The target is a PTS EIIB type-4 domain-containing protein.

Target sequence: MPIAVARIDQRMIHGIVVNQWFAHVQPKRYMVVDDLVSQDEVQKAAMRLSKPTGTGMSIIDTKKAIHNFKNGNYDNQKVFLIVKQPETLIKFLEAGIEIPRVDLGIMFDADGKEKISKFISLTEQEKKDLERIQNLGVPVYIKYVPDDQDEPYSTK

Starting minibinder: MIEEILEELKKAVEEVNYDRFRQLLLELFAVLVKEPDDLPIEESIDKIVDIVNEAKINPEQRQKFLKIAFDLLKEFYRELKERRQ

Folding the sequences together gives this model.
């Protein structure tokens, strides 16, 4: 299965992703899937220019990503999947795309969110979505850098 | 507009100006590659970026790598124009 890990990270492509997580995952392709970011040509261009040498970079919407995985476009590539919301991963899973694990990396703080850890704040809906992912058989961990212990996500 | 960015990229190669080349490349990608929807286009972009990264880290061969990247960009643009039909 081409997806090696899915990371939920609202900063998307940044230092720890292209350095520490690059060394740990050793991906052939970074894939950012988001329906709004995929339409932002300036942000997409900046992310393309920040990729590690020797890797690929895809910034695409959810429907196109699902189509391309089902079409076999990435079958020979180790993909590091990055999304901004757990809902995107539910759509992948419901479409039959296999995800071996989810790392909850960075979710920005905001009014109406509950702070779960130093870098993770969640709405009630995001908590339900993470539970849905677990109920679909995919382990979810709170993990900022690869050296962190795998801390299983739990609302309680 | 795209032709003007390509002329400025050519000048950046002649001047061996990596910072200017990278700035122009960001501008070019923002207008030229709006929504790549197949893997060959994505891989063409990936190759160009890899060459630009070589120019960044290799000052002795910087102009050579900038020239290679510029030539790949011209080929990429020609291929995209052909796809518009």
């Amino acid at each position: 299965m081409p997806i090696a890990v899915a990371r939920i990270d609202q900063r998307m492509i940044h230092g720890i992703v292209v350095n520490q997580w690059f060394a740990h995952v050793q991906p052939k392709r970074y894939m950012v899937v988001d329906d709004l970011v995929s339409q932002d040509e300036v942000q997409k261009a900046a992310m393309r220019l920040s990729k590690p040498t020797g890797t690929g970079m895809s910034i695409i919407d959810t429907k196109k990503a699902i189509h391309n995985f089902k079409n076999g476009n990435y079958d020979n590539q180790k993909v590091f999947l990055i999304v901004k919301q757990p809902e995107t991963l539910i759509k992948f899973l419901e479409a039959g795309i296999e995800i071996p694990r989810v790392d909850l990396g960075i979710m920005f703080d905001a009014d109406g969110k509950e702070k779960i850890s130093k870098f993770i704040s969640l709405t009630e809906q995001e908590k339900k979505d993470l539970e849905r992912i677990q109920n679909l058989g995919v382990p979810v961990y709170i993990k900022y850098v690869p050296d962190d212990q795998d801390e299983p996500y739990s609302t309680k | 507009m795209i032709e003007e960015i390509l002329e400025e990229l050519k000048k950046a190669v002649e001047e061996v100006n990596y910072d200017r080349f990278r700035q122009l490349l960001l501008e070019l990608f923002a207008v030229l590659v709006k929504e790549p929807d197949d893997l060959p286009i994505e891989e063409s972009i990936d190759k160009i970026v890899d060459i630009v990264n070589e120019a960044k880290i290799n000052p002795e061969q910087r102009q050579k790598f900038l020239k290679i990247a510029f030539d790949l960009l011209k080929e990429f643009y020609r291929e995209l124009k052909e796809r518009r039909q």

Every structure and binding outcome here comes from prediction rather than measurement.

The thing to know about the first binder mutation, L26E, is that it leaves the predicted interaction about the same. Leu26, in helix 2, rests against the target's Ala46 and Leu49. Glutamate keeps both contacts and adds target Ala45, so its methylene groups can probably stand in for leucine. The starting design remains the current lead.

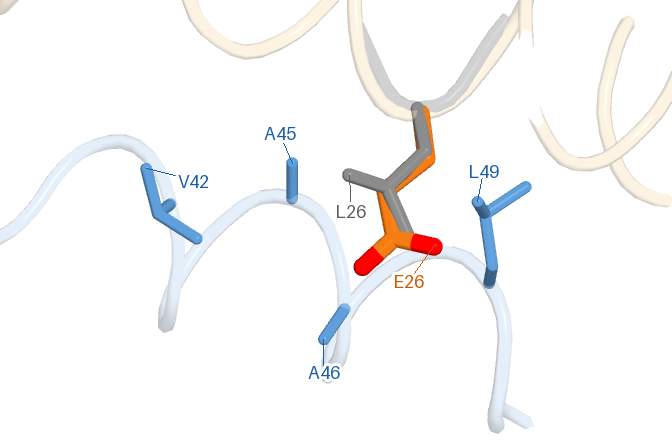
L26E near target Ala45, Ala46 and Leu49, with the old side chain gray, the new one orange and target residues blue. Each close-up shows one of several predicted models, with close polar atoms joined by dashes; only those that persist from model to model count as bonds in the text.

Combining R22W, F29M and E43M greatly weakens predicted binding. In helix 2, Phe29 lies against target Leu49 and Arg22 grazes it, while Glu43 in helix 3 brushes target Arg29 and Gln77. The variant cannot be placed reliably on the target, and we cannot tell which mutation is responsible.

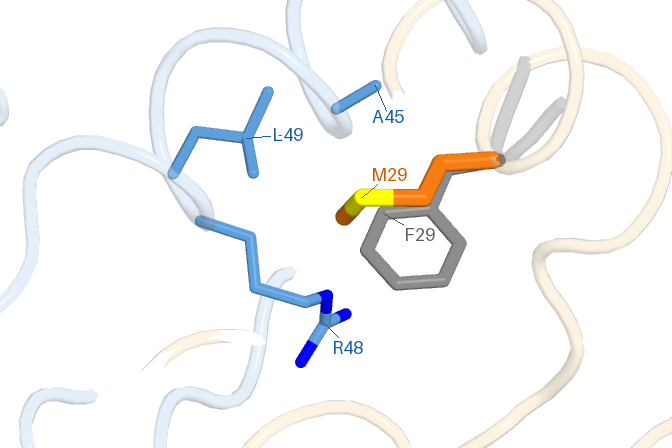
F29M beside target Ala45, Arg48 and Leu49.

As a result of R22M, F29Y and E35R, predicted affinity decreases sharply. This step changes the same two neighbors of target Leu49 and reverses the charge of a loop residue that skims target Glu41. No dependable complex emerges. Both triple mutants replace Arg22 and Phe29, so either residue may matter, but neither is tested alone.

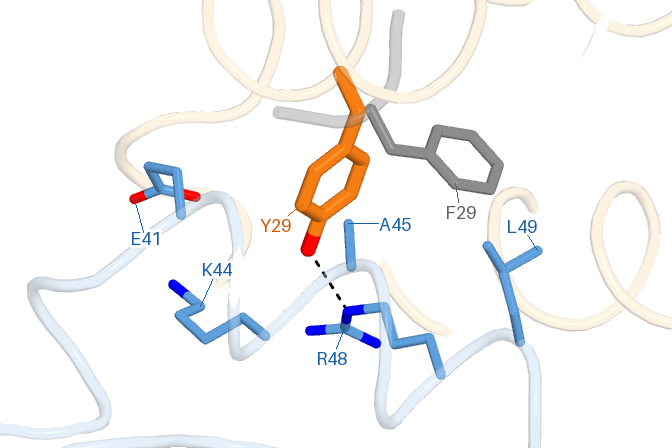
F29Y with target Glu41, Lys44, Ala45, Arg48 and Leu49.

Once P36Q, L39W and D50E are made, the modelled interaction is severely undermined. Pro36, in a loop, and Leu39, in helix 3, make only marginal contact. Asp50, farther along that helix, forms a salt bridge with target Lys51, touches Thr53 and hydrogen-bonds to the Gly54 backbone. A longer acid could spoil that fit, as could a bulky tryptophan elsewhere on the helix, but the variant's placement is too uncertain to say.

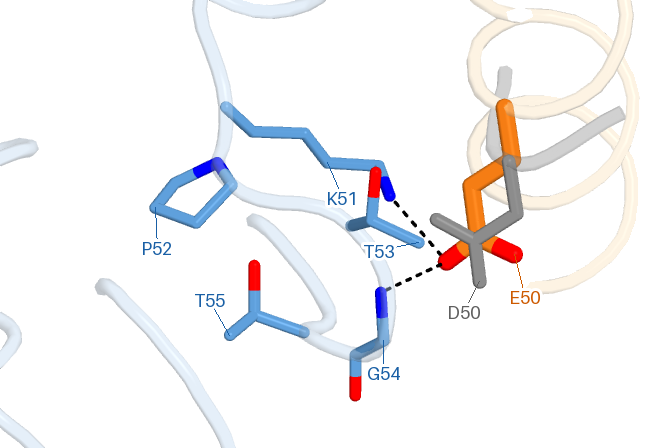
D50E beside the target loop from Lys51 to Thr55.

With E42D in the sequence, affinity is expected to be higher. Glu42, in helix 3, pairs with target Arg29 and both touches and hydrogen-bonds to target Ser58. Aspartate keeps the Ser58 contacts but pairs with target Arg48 instead, and binder Glu43 gains a hydrogen bond to target Gln77. The charge is unchanged and the side chain is one methylene shorter, which suggests that the gain comes from where the carboxylate sits. This variant becomes the current lead.

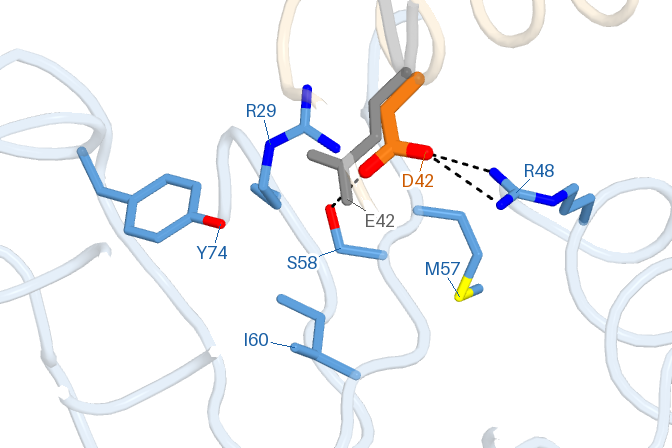
E42D among target Arg29, Arg48 and Ser58.

The thing to know about L9M, N53K and L72G is that together they greatly weaken the predicted interaction. Asn53, in helix 3, hydrogen-bonds to the target's Thr53 and Lys51 backbone. Leu9 in helix 1 and Leu72 in helix 4 have no lasting target contact, although glycine can destabilize a helix. The variant has no trustworthy bound arrangement to inspect.

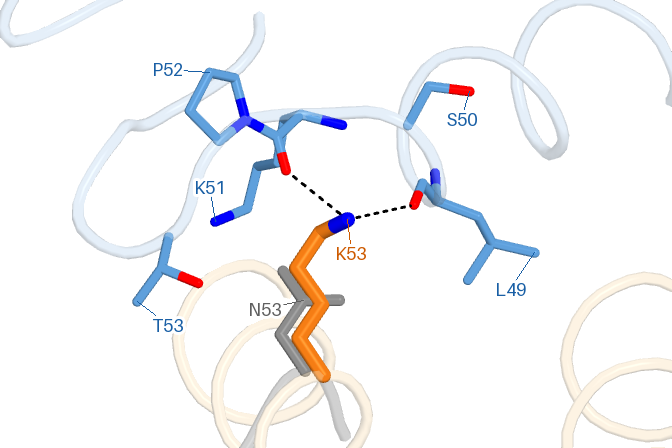
N53K beside target residues Leu49 through Thr53.

N53K alone also greatly weakens predicted binding. Lysine retains the bond to the target's Lys51 backbone but loses the one to Thr53. Binder Leu39 lets go of target Tyr74, and binder Glu43 of target Gln77. New packing of binder Leu26 against target Ala45, and binder Val49 against target Arg48, apparently fails to compensate. In this background, the longer side chain seems to unsettle helix 3.

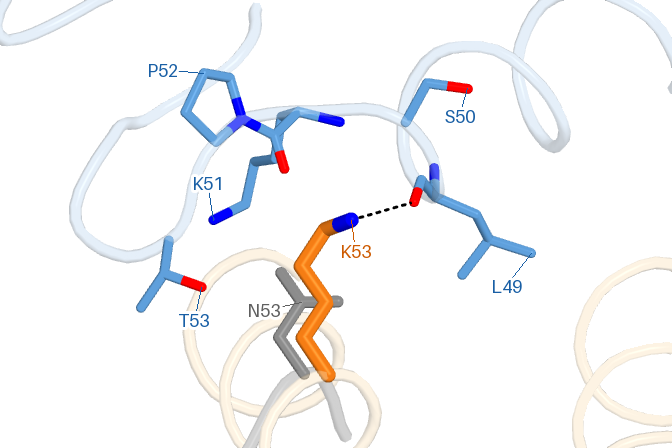
N53K as a single mutation, near target Lys51, Pro52 and Thr53.

As a result of D37E, D42H and D50E, computed affinity falls steeply. In the current lead, loop residue Asp37 and Asp42 both pair with target Arg48, while Asp50 pairs with target Lys51. Removing one acid and lengthening the others plausibly disrupts this network, though no reliable complex is available to confirm it.

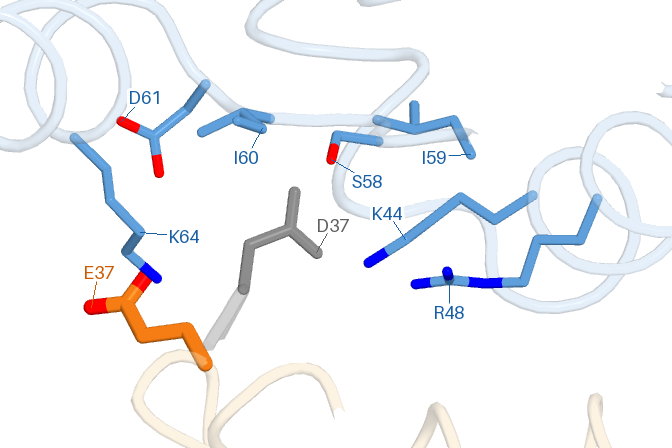
D37E overlaid on the earlier design's pose, near target Lys44, Arg48, Ser58 and Lys64.

Once K34Y, E43P and E54K are made, the predicted interaction is badly undermined. Beforehand, Lys34 in helix 2 contacts target Glu41, Glu43 bonds to target Gln77, and Glu54 grazes target Thr53. Afterward, the binder's position is uncertain. Proline lacks a backbone amide hydrogen and may distort helix 3, but its effect cannot be separated from the others.

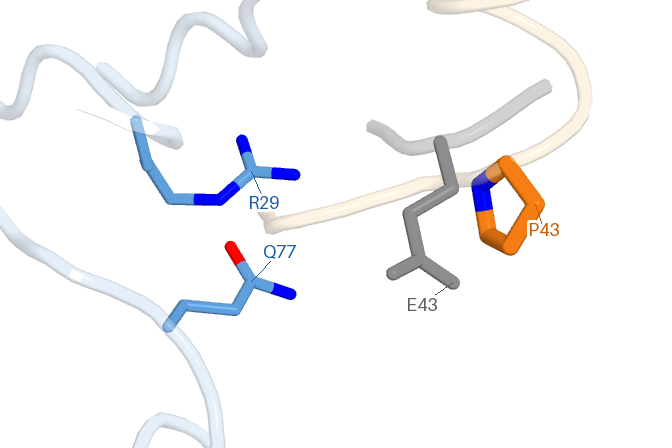
E43P overlaid on the earlier design's pose, with target Arg29 and Gln77.

With Y18F, N53K and N58S in the sequence, predicted affinity is much higher. Lys53 now hydrogen-bonds to the backbones of target Leu49 and Lys51 and leans on Thr53, a natural role for a long side chain tipped with an amine. The binder shifts. Its Asp38 gains a salt bridge to target Lys64 and a hydrogen bond to Asn68, and its Asp42 adds a backbone hydrogen bond to target Arg48. Meanwhile, binder Leu25 and Leu26 leave the target's Ala46 and Leu49 patch.

Neither position 18, in helix 2, nor position 58, in a loop, holds a steady target contact before or after. Since N53K alone is harmful, one or both companions appear to change how it is accommodated, in a way the contacts do not explain. All three mutations join E42D in the current lead.

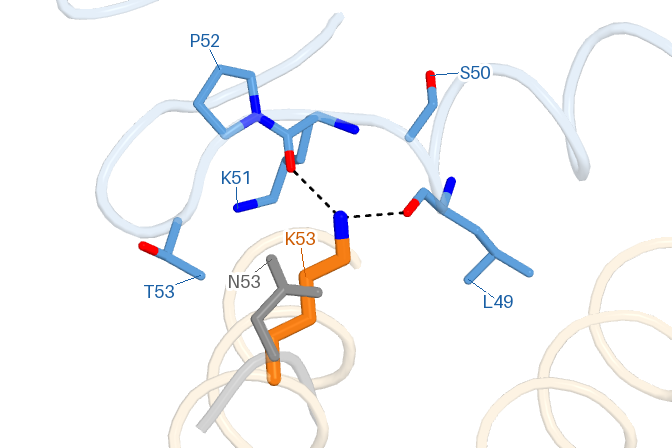
N53K in the variant carrying Y18F and N58S, beside target Leu49, Lys51 and Thr53.

What to know about D42W, D46R and D50W is that they drastically weaken the modelled interaction. These helix 3 aspartates form salt bridges with the target's Arg29, Arg48 and Lys51. Two large rings and a positive charge probably bring crowding and repulsion to that basic surface, and no convincing binding mode remains.

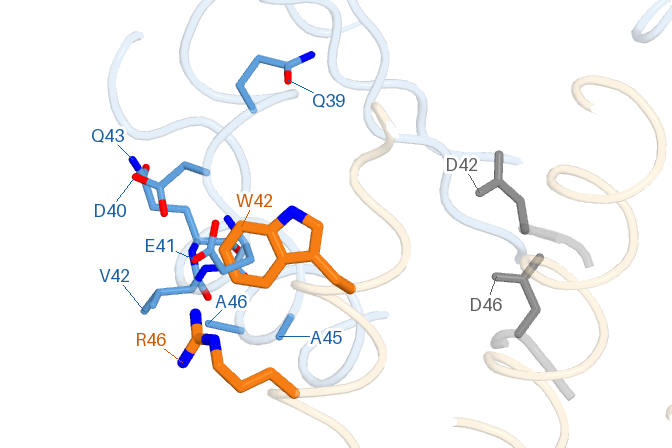
D42W and D46R overlaid on the earlier design's pose, with target residues including Gln39, Glu41, Val42 and Ala45.

D46Q sharply weakens predicted binding. Asp46 bridges the target's Arg29 and Arg48, hydrogen-bonds to its Met57 backbone, and sits against its Lys51 and Gly56. Glutamine keeps the packing and adds target Thr55, but loses the salt bridges and the hydrogen bond. Binder Asp42 picks up target Arg29 while losing other contacts, and binder Asp38 releases target Asn68. A longer, neutral side chain seems a poor substitute for the short acid.

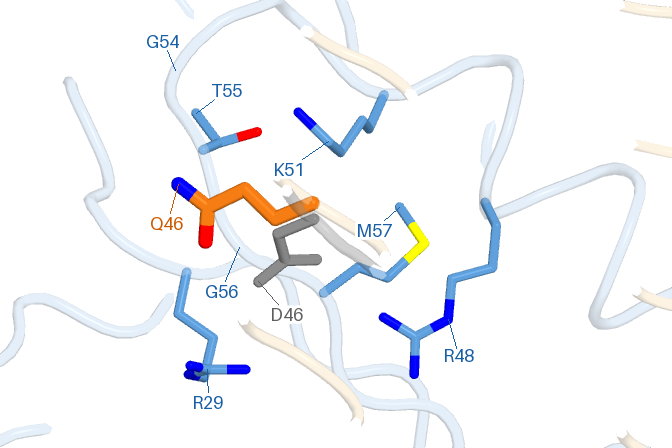
D46Q among target Arg29, Arg48, Lys51, Gly56 and Met57.

After K74R, predicted affinity roughly holds. Lys74, in helix 4, rests on target Val42, and arginine does the same while also reaching target Glu41. Both are long and positive, so they probably serve equally well. The current lead keeps lysine.

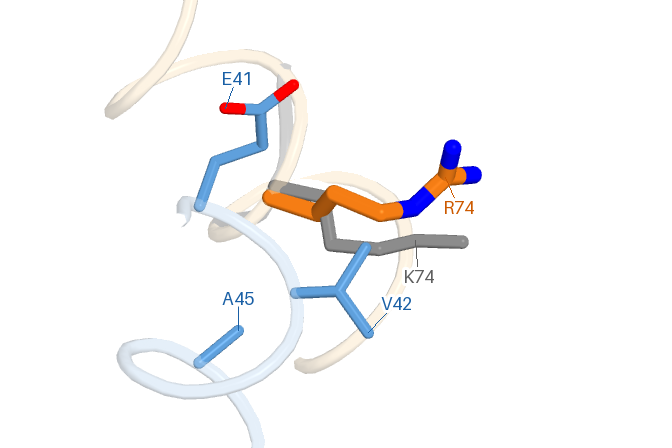
K74R near target Glu41, Val42 and Ala45.

Once D46N, K53Y and E54A are made, the computed interaction is heavily undermined. This step removes the charge facing target Arg29 and Arg48, the amine near the target's Leu49 and Lys51 backbones, and most of a side chain touching target Thr53. The resulting complex is uncertain. Given D46Q, the lost charge at 46 is a reasonable suspect, though the other mutations may contribute.

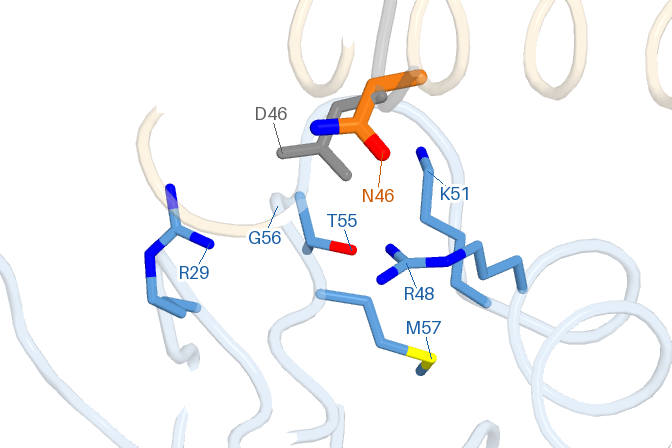
D46N with target Arg29, Arg48, Lys51 and Met57.

With A30E, V31I and P36D in the sequence, expected affinity is essentially unchanged. None of these helix 2 and loop positions steadily touches the target in the current lead, and afterward only Asp36 brushes target Lys64. Lying outside the interface probably explains their tolerance. The mutations are not carried forward.

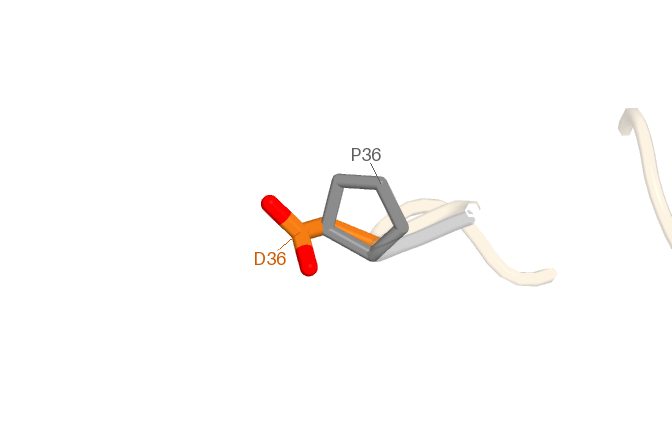
P36D, with no target residue close enough to draw.

The thing to know about D46Y is that it greatly weakens the predicted interaction. Tyrosine puts a large, neutral ring where aspartate pairs with target Arg29 and Arg48, and the binder no longer settles into a credible position. Like glutamine, it points to a need for a compact, negative side chain.

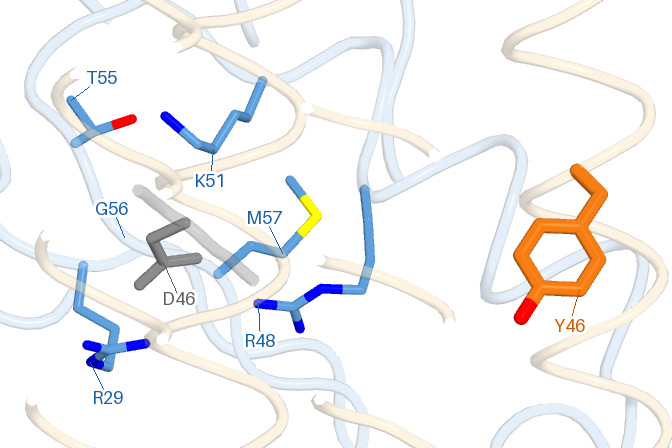
D46Y overlaid on the earlier design's pose, among target Arg29, Arg48 and Lys51.

E43Y greatly weakens modelled binding. Glu43 only skims target Arg29 and Gln77, yet with tyrosine the binder shifts and the ring ends up grazing target Thr53. Binder Asp38 loses its bonds to target Lys64 and Asn68, and binder Asp42 stops packing against target Ser58. A peripheral acid may therefore help orient the helix, or the ring may simply be too bulky.

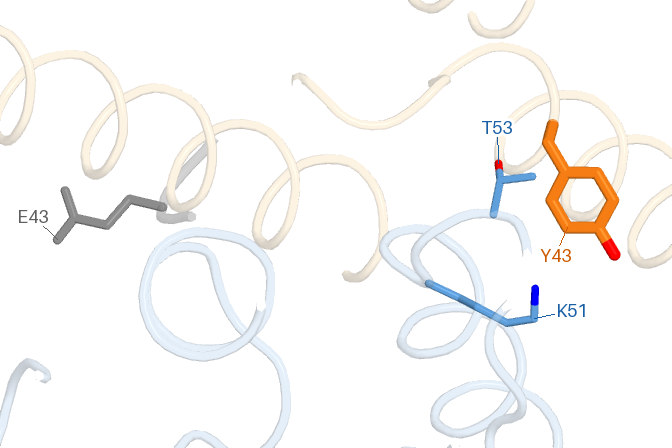
E43Y with the old binder overlaid on the new pose, near target Lys51 and Thr53.

After E43D, predicted affinity holds about level. Aspartate turns the glancing contact with target Arg29 into a salt bridge, with no evident benefit. Set beside E43Y, this suggests that either acid suits the position. The current lead keeps glutamate.

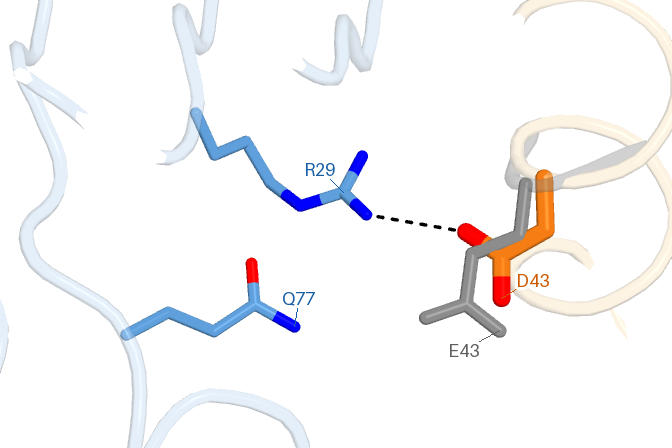
E43D beside target Arg29 and Gln77.

The best design overall carries Y18F, E42D, N53K and N58S. It is predicted to bind far better than the start, and its interface is modelled with confidence.

Final sequence: MIEEILEELKKAVEEVNFDRFRQLLLELFAVLVKEPDDLPIDESIDKIVDIVKEAKISPEQRQKFLKIAFDLLKEFYRELKERRQ

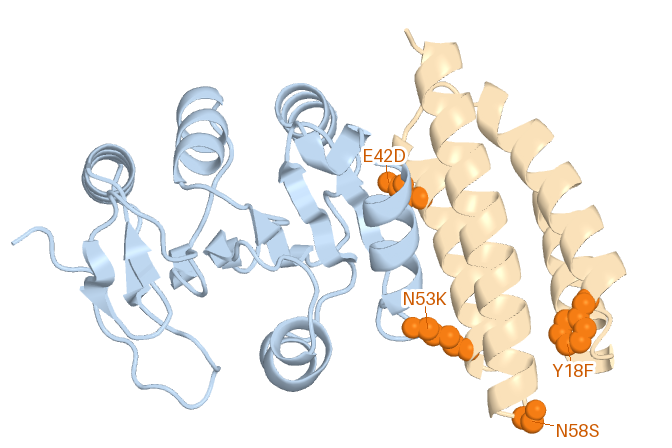
The final complex, with the target pale blue, the binder pale orange and side chains that differ from the start as orange spheres.

The predictions favor a row of short acids on binder helix 3, facing the target's basic residues: Asp42 for Arg48 and Ser58, Asp46 for Arg29 and Arg48, and Asp50 for Lys51. Single mutations support aspartate at 42 and 46, whereas the case for Asp50 rests on contacts and combined changes. Binder Asp38 extends the row to target Lys64, and position 43 accepts either acid. At 53, they favor a hydrogen-bond donor for the target's loop, with lysine preferred only in the design that also carries Y18F and N58S.

Nonpolar packing surrounds these charges. Binder Leu39, Ile45 and Val49 meet target Tyr74, Arg48 and Leu49, respectively. On helix 4, which is largely untested, Phe70, Leu73 and Tyr77 cover the target helix from Glu41 to Leu49, Lys81 pairs with target Glu41, and position 74 accepts lysine or arginine.

The predictions disfavor neutral or bulky replacements for Asp46, tyrosine at 43, and combinations that strip acids from helix 3. Less directly, they caution against putting proline or glycine into the contacting helices.